Reading a nanobody interface, edit by edit

The target is a response regulator receiver protein from Gammaproteobacteria: MARILLIEDSPTDRAVFTQWLERGGHQVIFATNAEDGLELARKQLPDLVLMDVVLPGMSGFQATRALTRDGTTNKIPVLIVSTKSMETDRAWAMRQGAVDYVVKPPREEDLMARINQLVGAA

The starting binder is a nanobody: QVQLVETGGGLVQAGGSLRLSCAASGRKRAAFPMAWFRQAPGTEREFVALIWFAGNTEYADSVKGRFVISRDNDKNMAYLQMNSLKSEDTAIYYCGASNRFYLPDISDVDEYDYWGQGTQVTVSS

Here is the predicted structure of the unmutated complex.
């Protein structure tokens, strides 16, 4: 069981990912923009951040950079889930400190396996 | 809390190959960036290769094209395949891991929080 912060502005994707995460036995904290997500990460210290790239205002790349450069949050793995599928998008995400990059739409079993690897076994 | 154990070192002739393994155990996060460093007598520990959770890699110029780093995230293992070995590759090889996901200087030993005891690689001419 892990506490997962989902930063996602799409109501449809947010509902789908929340359902998958809760079925996987995880607790979901969510934000609909990067700025609120960053504040929640600092206050709540989740075990993992699921980060959409295309967000209102600050992008998920910028938000990932902020998390990985802040000493309060820099030990929290950030998994990017995004419609952006170019190798340059992936490379840029890795440069910001994302641990992995998953292109939307993911399969439930593939995304959940990735998440469970990242949060580890209790 | 994390223990790293290297295996696979030994004596090999120049031009030969050797495969090192690094097993991570203890309370752990599967997402660790994992790296190999090496130290020859009378020198500082130097960066060899790094692999991130997602499989992307970085290499020191001196080993690029000859060494291949890989990992098995399910087994929490990292590997270093060393080909076309030269006498200057003789060193103790150390496995390192970081508990952070942004490393401003991947070649700096202070970026890595956990270290193994090392395994000796000796390349004879």
């Amino acid at each position: 069981m892990a506490r997962i912060l989902l930063i996602e502005d799409s109501p449809t994707d947010r509902a789908v990912f929340t359902q998958w995460l809760e079925r996987g036995g995880h607790q979901v904290i969510f934000a609909t923009n990067a700025e609120d997500g960053l504040e929640l990460a600092r206050k709540q210290l989740p075990d993992l951040v699921l980060m959409d790239v295309v967000l209102p205002g600050m992008s998920g790349f910028q938000a990932t950079r902020a998390l990985t450069r802040d000493g309060t949050t820099n030990k929290i793995p950030v998994l990017i889930v995004s419609t952006k599928s170019m190798e340059t998008d992936r490379a840029w995400a890795m440069r910001q400190g994302a641990v992995d990059y998953v292109v939307k739409p993911p399969r439930e079993e593939d995304l959940m396996a990735r998440i469970n690897q990242l949060v580890g076994a209790a | 809390q994390v223990q790293l154990v290297e295996t696979g070192g030994g004596l090999v002739q120049a031009g030969g190959s050797l495969r090192l393994s690094c097993a991570a155990s203890g309370r752990k996060r599967a997402a660790f960036p994992m790296a190999w460093f090496r130290q020859a007598p009378g020198t500082e520990r130097e960066f060899v290769a790094l692999i991130w959770f997602a499989g992307n890699t970085e290499y020191a110029d001196s080993v690029k094209g000859r060494f291949v780093i890989s990992r098995d995230n399910d087994k929490n293992m990292a590997y270093l395949q060393m080909n076309s070995l030269k006498s200057e590759d003789t060193a103790i090889y150390y496995c390192g891991a970081s508990n952070r996901f942004y490393l401003p200087d991947i070649s700096d030993v202070d970026e890595y929080d956990y270290w193994g005891q090392g395994t000796q690689v000796t390349v004879s001419s």

The site spans target helices bearing Arg69, Met94, Gln117 and Leu118, and loops around Lys75 and Val99. The nanobody meets it with all three CDR loops and its framework residue Asp74. Numbering runs sequentially along each chain, not by an antibody scheme. Every structure and change in binding here is computed, not measured in the lab. Each variant is compared with the parent sequence, the best design so far.

The binder's Phe101, in CDR3, rests against target Lys75, Ile76, Pro77 and Val99. Would you expect F101G to help it engage the target? No, predicted engagement seems unaffected, and the parent sequence stays. Glycine only grazes target Asn74, Met94 and Gly97, but new contacts from the binder's Arg29 and Phe32 may compensate.

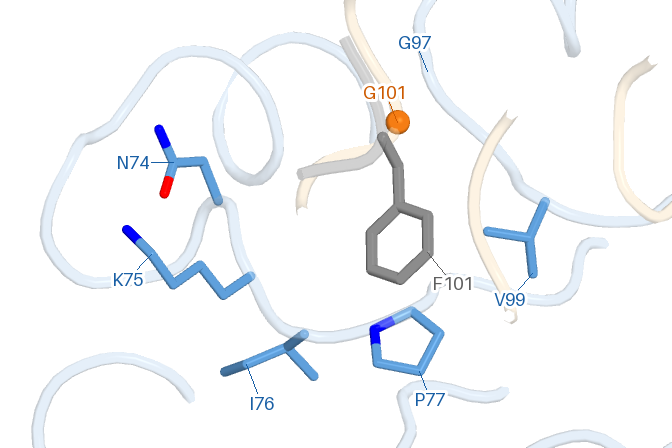
F101G near target Lys75, Ile76, Pro77 and Val99, with the old side chain gray, the new one orange and target residues blue. Dashes in these pictures mark polar contacts in a single prediction; the discussion ignores those that don't recur across predictions.

Does F101L, at the same spot, leave binding intact? No, it is predicted to impair binding severely, and no reliable pose emerges. Since glycine is tolerated, lost bulk is an unlikely cause; perhaps leucine's branched shape fits badly.

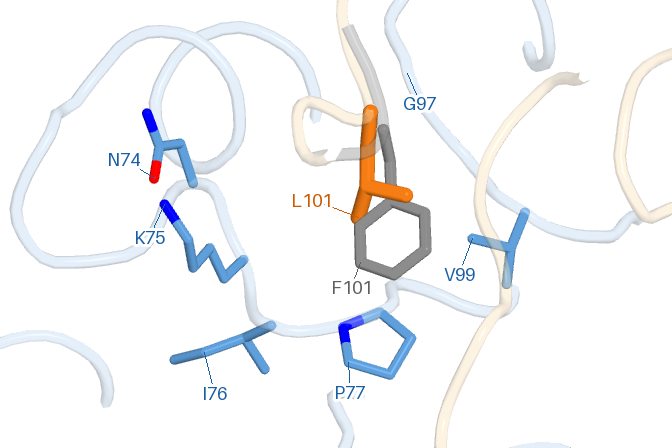
F101L beside target Lys75, Ile76, Pro77 and Val99.

The binder's Arg29 and Ala30, in CDR1, have no steady partners, while its Ala54, in CDR2, touches target Asp100. Should we worry that R29D, A30H and A54L together might wreck binding? Yes, binding is predicted to worsen greatly. The binder has no dependable placement, and we cannot single out one edit.

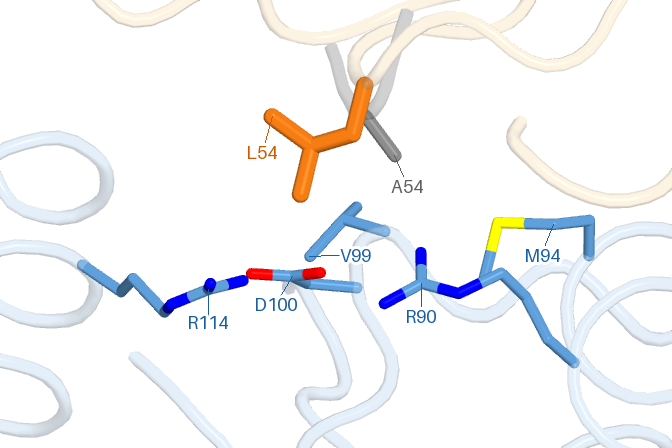
A54L with target Arg90, Val99 and Asp100.

Is binding enhanced by A54K alone, at that contact with target Asp100? No, the prediction is sharply diminished. Lysine might seem a natural partner for aspartate, yet no convincing pose forms. There may be too little room for a long side chain.

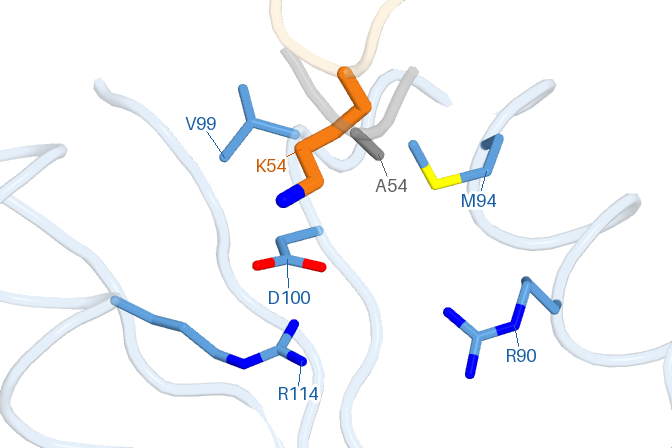
A54K with target Arg90, Val99 and Asp100.

The binder's Tyr102, in CDR3, lies against target Arg69. With Y102G, is binding tightened or loosened? Much loosened, by the look of the prediction. Glycine merely brushes target Thr68 and Gly97, and new contacts with target Glu87, Met94 and Arg95 do not make up for it. An aromatic face suits arginine's flat, charged end, and that pairing is probably missed.

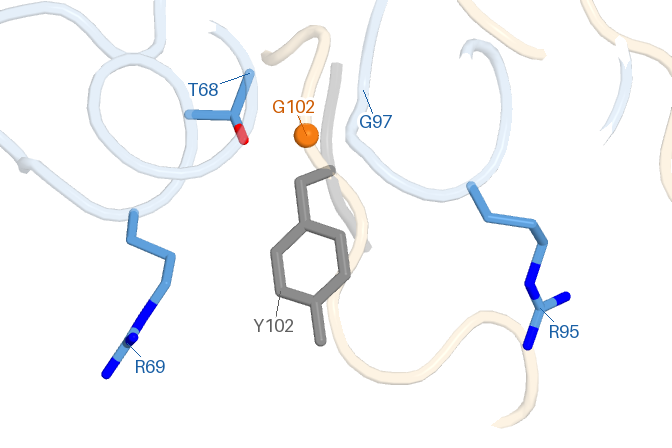
Y102G near target Thr68, Arg69 and Gly97.

Return to the binder's Phe101, against target Lys75 through Pro77 and Val99. Would you expect F101Y to help? No, predicted engagement is about the same, so the edit is not kept. Tyrosine keeps the same neighbors, and its hydroxyl apparently adds little.

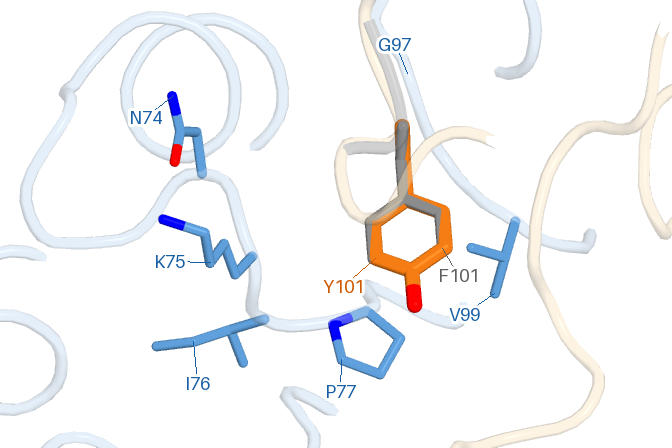
F101Y beside target Lys75, Ile76, Pro77 and Val99.

The binder's Asn56, in CDR2, just skims target Met94. Does N56G leave binding intact? Yes, essentially untouched in the prediction, and the parent sequence stands. Glycine makes no lasting contact, suggesting that asparagine contributes little.

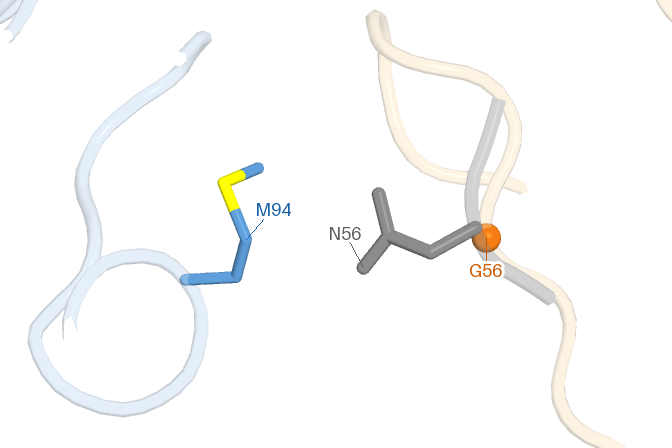
N56G near target Met94.

F101N swaps the binder's ring beside target Lys75, Ile76, Pro77 and Val99 for a small amide. Should we fear for binding? No, it is predicted to improve, and this variant becomes the parent sequence. Asn101 hydrogen-bonds to the backbone of target Gly97 and Ala98 and still touches Val99, which the binder's Phe53 now reaches too. The likely advantage is a polar side chain that satisfies the exposed backbone of a loop.

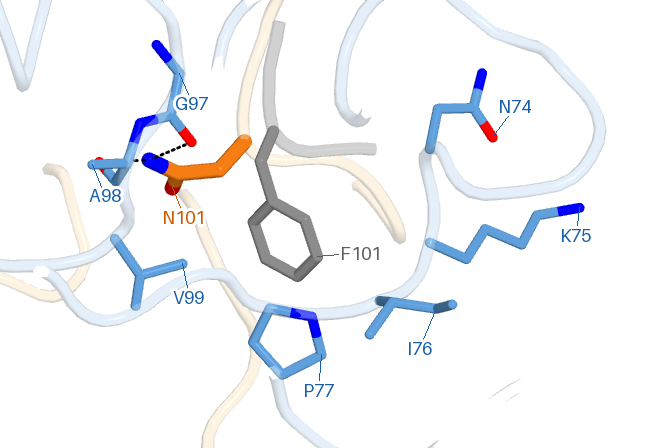
F101N with target Gly97, Ala98 and Val99.

Next door, the binder's Arg100 leans on target Asn74. Is binding enhanced by R100Y? No, it is predicted to fall steeply. Tyrosine touches both Asn74 and Lys75 on the target, but the binder's Asn101 loses its backbone hydrogen bonds. The ring may shift CDR3, gaining a contact at the expense of more valuable ones.

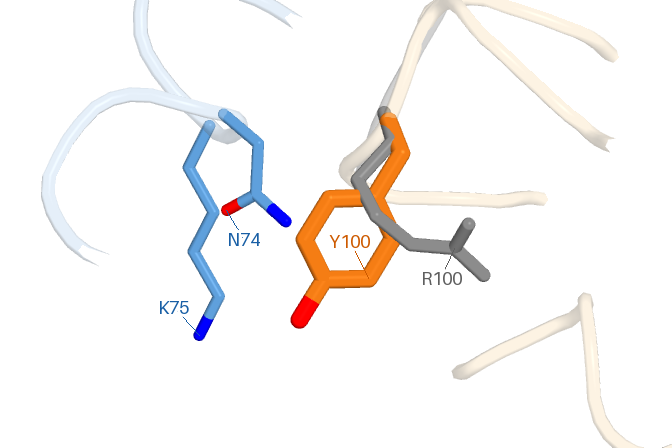
R100Y beside target Asn74 and Lys75.

With Y102W, at the binder's contact with target Arg69, is binding tightened or loosened? Seemingly neither, by prediction, so tyrosine stays. Tryptophan also lies against Arg69, which suggests that either aromatic face will serve.

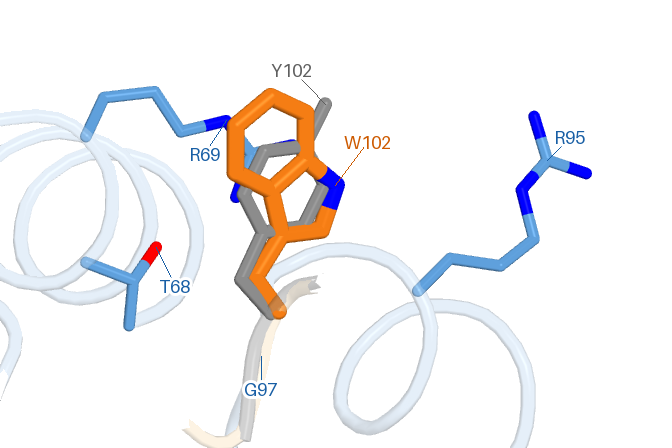
Y102W near target Arg69.

Would you expect N56I to help, where the binder's asparagine hardly reaches target Met94? No, it is predicted to hinder engagement badly. Isoleucine meets target Arg90 and Met94, and the binder's Glu58 forms a salt bridge with target Arg95, but contacts with target Asn74, Lys75 and Val99 are lost. The hydrophobic side chain may draw the binder toward the Met94 helix and away from the loops.

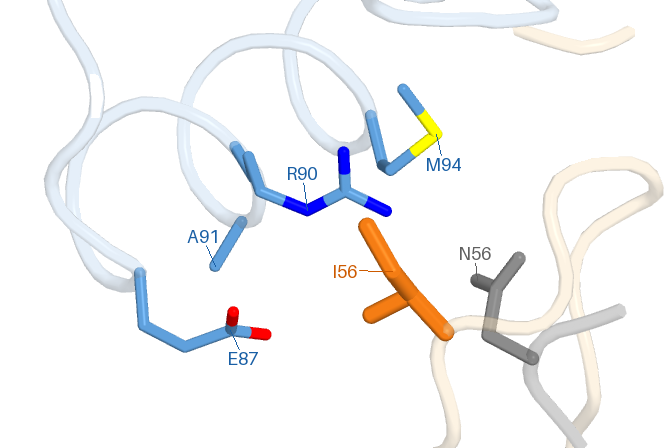
N56I with target Arg90 and Met94.

The binder's Trp52, in CDR2, has no steady target contact. Does W52R leave binding intact? Yes, and it is predicted to improve it, so W52R joins F101N in the parent sequence. Arginine has no steady partner either. The binder's Phe32 gains target Lys75 while its Phe53 loses target Val99, but these contacts do not clearly explain the gain.

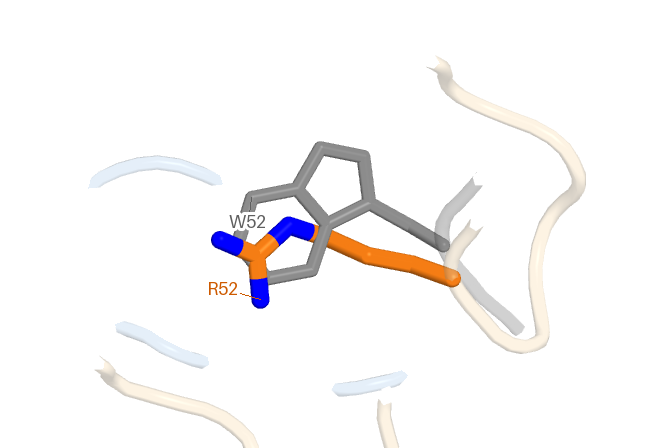
W52R, with no target residue close enough to be drawn.

The binder's Ala31 touches target Leu118, its Phe53 touches target Asp100, Gln117 and Leu118, and its Arg100 touches target Asn74. Should we worry about A31F, F53V and R100K together? Yes, predicted binding is far worse. On the target, Lys100 still reaches Asn74 and Val53 meets Val99 and Leu118, but Phe31 finds no steady partner, and the binder's Phe32 loses Lys75 and Val99. Poorer packing around target Leu118 is plausible, though no edit is isolated.

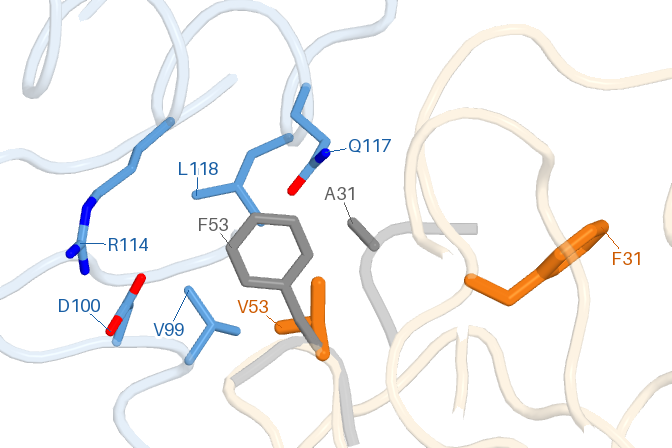
F53V and A31F near target Val99, Gln117 and Leu118.

Is binding enhanced by A54G, which trims the binder's methyl group beside target Asp100? No, it is predicted to diminish. Glycine's backbone hydrogen-bonds to target Arg90 and to the backbone of Val99, while the binder's Phe32 loses target Lys75. Alanine may be just large enough to fill the space and steady the loop.

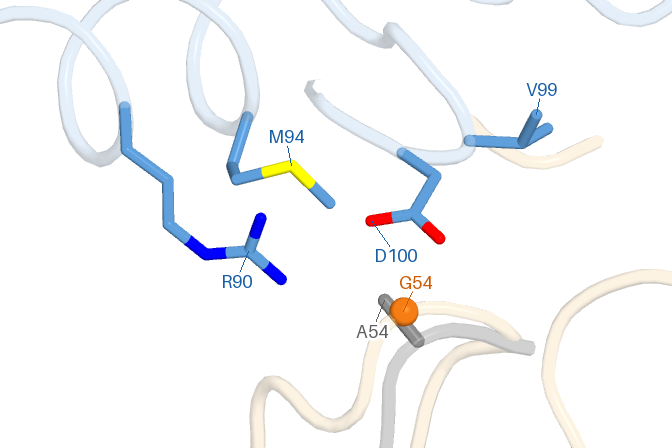
A54G with target Arg90, Val99 and Asp100.

The binder's Phe53 spans target Asp100, Gln117 and Leu118. With F53D, is binding tightened or loosened? Greatly loosened, the prediction says. Aspartate forms a salt bridge with target Arg114, but the binder's Ala31 loses target Leu118 and its Asp74 loses a hydrogen bond to target Gln117. One charge pair seems a poor substitute for a ring's broad packing.

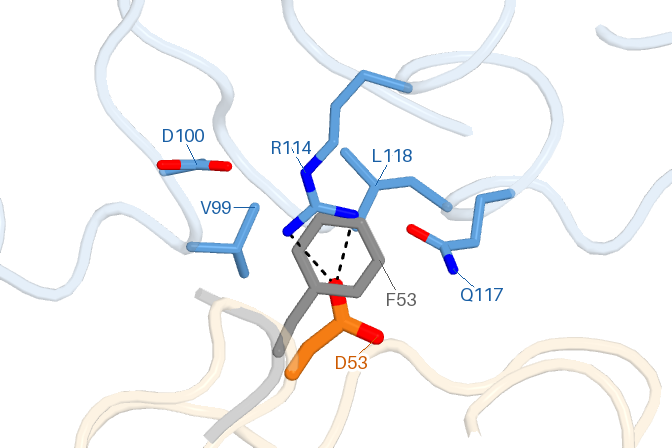
F53D near target Arg114, Gln117 and Leu118.

The binder's Phe32, in CDR1, touches target Lys75, Pro77 and Val99. Its Asn99, in CDR3, also touches target Lys75, and its Phe53 covers target Asp100, Gln117 and Leu118. Would you expect F32L, F53Y and N99E together to help? Yes, they are predicted to help, and all are kept. Leu32 has no steady contact, Tyr53 keeps the ring's neighbors and adds a hydrogen bond to target Gln117, and Glu99 stays against target Lys75. The added bond or the pairing of opposite charges could contribute, but the credit cannot be divided.

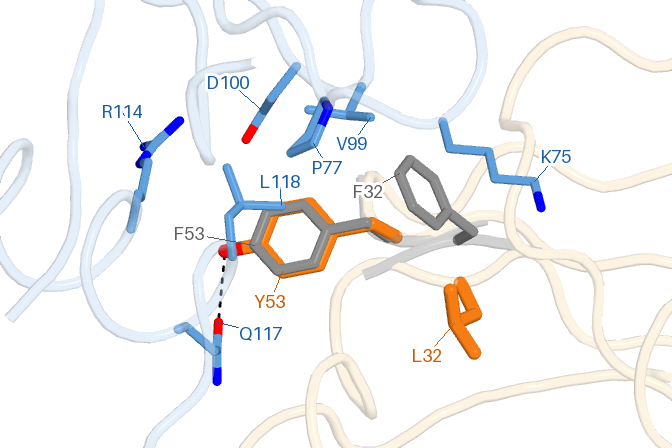
F53Y and F32L with target Lys75, Gln117 and Leu118.

This variant is the best overall, with a confidently modeled interface and predicted binding far better than the start's. It carries F32L, W52R, F53Y, N99E and F101N: QVQLVETGGGLVQAGGSLRLSCAASGRKRAALPMAWFRQAPGTEREFVALIRYAGNTEYADSVKGRFVISRDNDKNMAYLQMNSLKSEDTAIYYCGASERNYLPDISDVDEYDYWGQGTQVTVSS

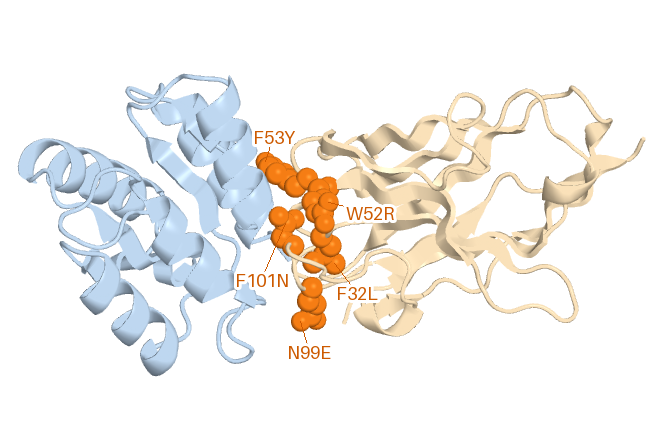
The final complex, with the target pale blue, the binder pale orange and side chains that differ from the start as orange spheres.

So what does this target want? The predictions favor a small amide at binder position 101, bonding to the backbone of target Gly97 and Ala98, and an aromatic residue at 102 against target Arg69. They favor another ring at 53, across target Asp100, Gln117 and Leu118, with alanine beside it at 54. In the best design, the binder's Ala31 touches target Leu118, its Asn73 backbone and Asp74 hydrogen-bond to target Gln117, and its Glu99 and Arg100 meet target Lys75 and Asn74, respectively. Arginine is preferred to tryptophan at binder position 52, for unclear reasons.

On the binder, the predictions argue against aspartate at 53, lysine or glycine at 54, isoleucine at 56, tyrosine at 100, leucine at 101 and glycine at 102. Several of these make new contacts while costing old ones, so judge each edit by what happens to the whole interface.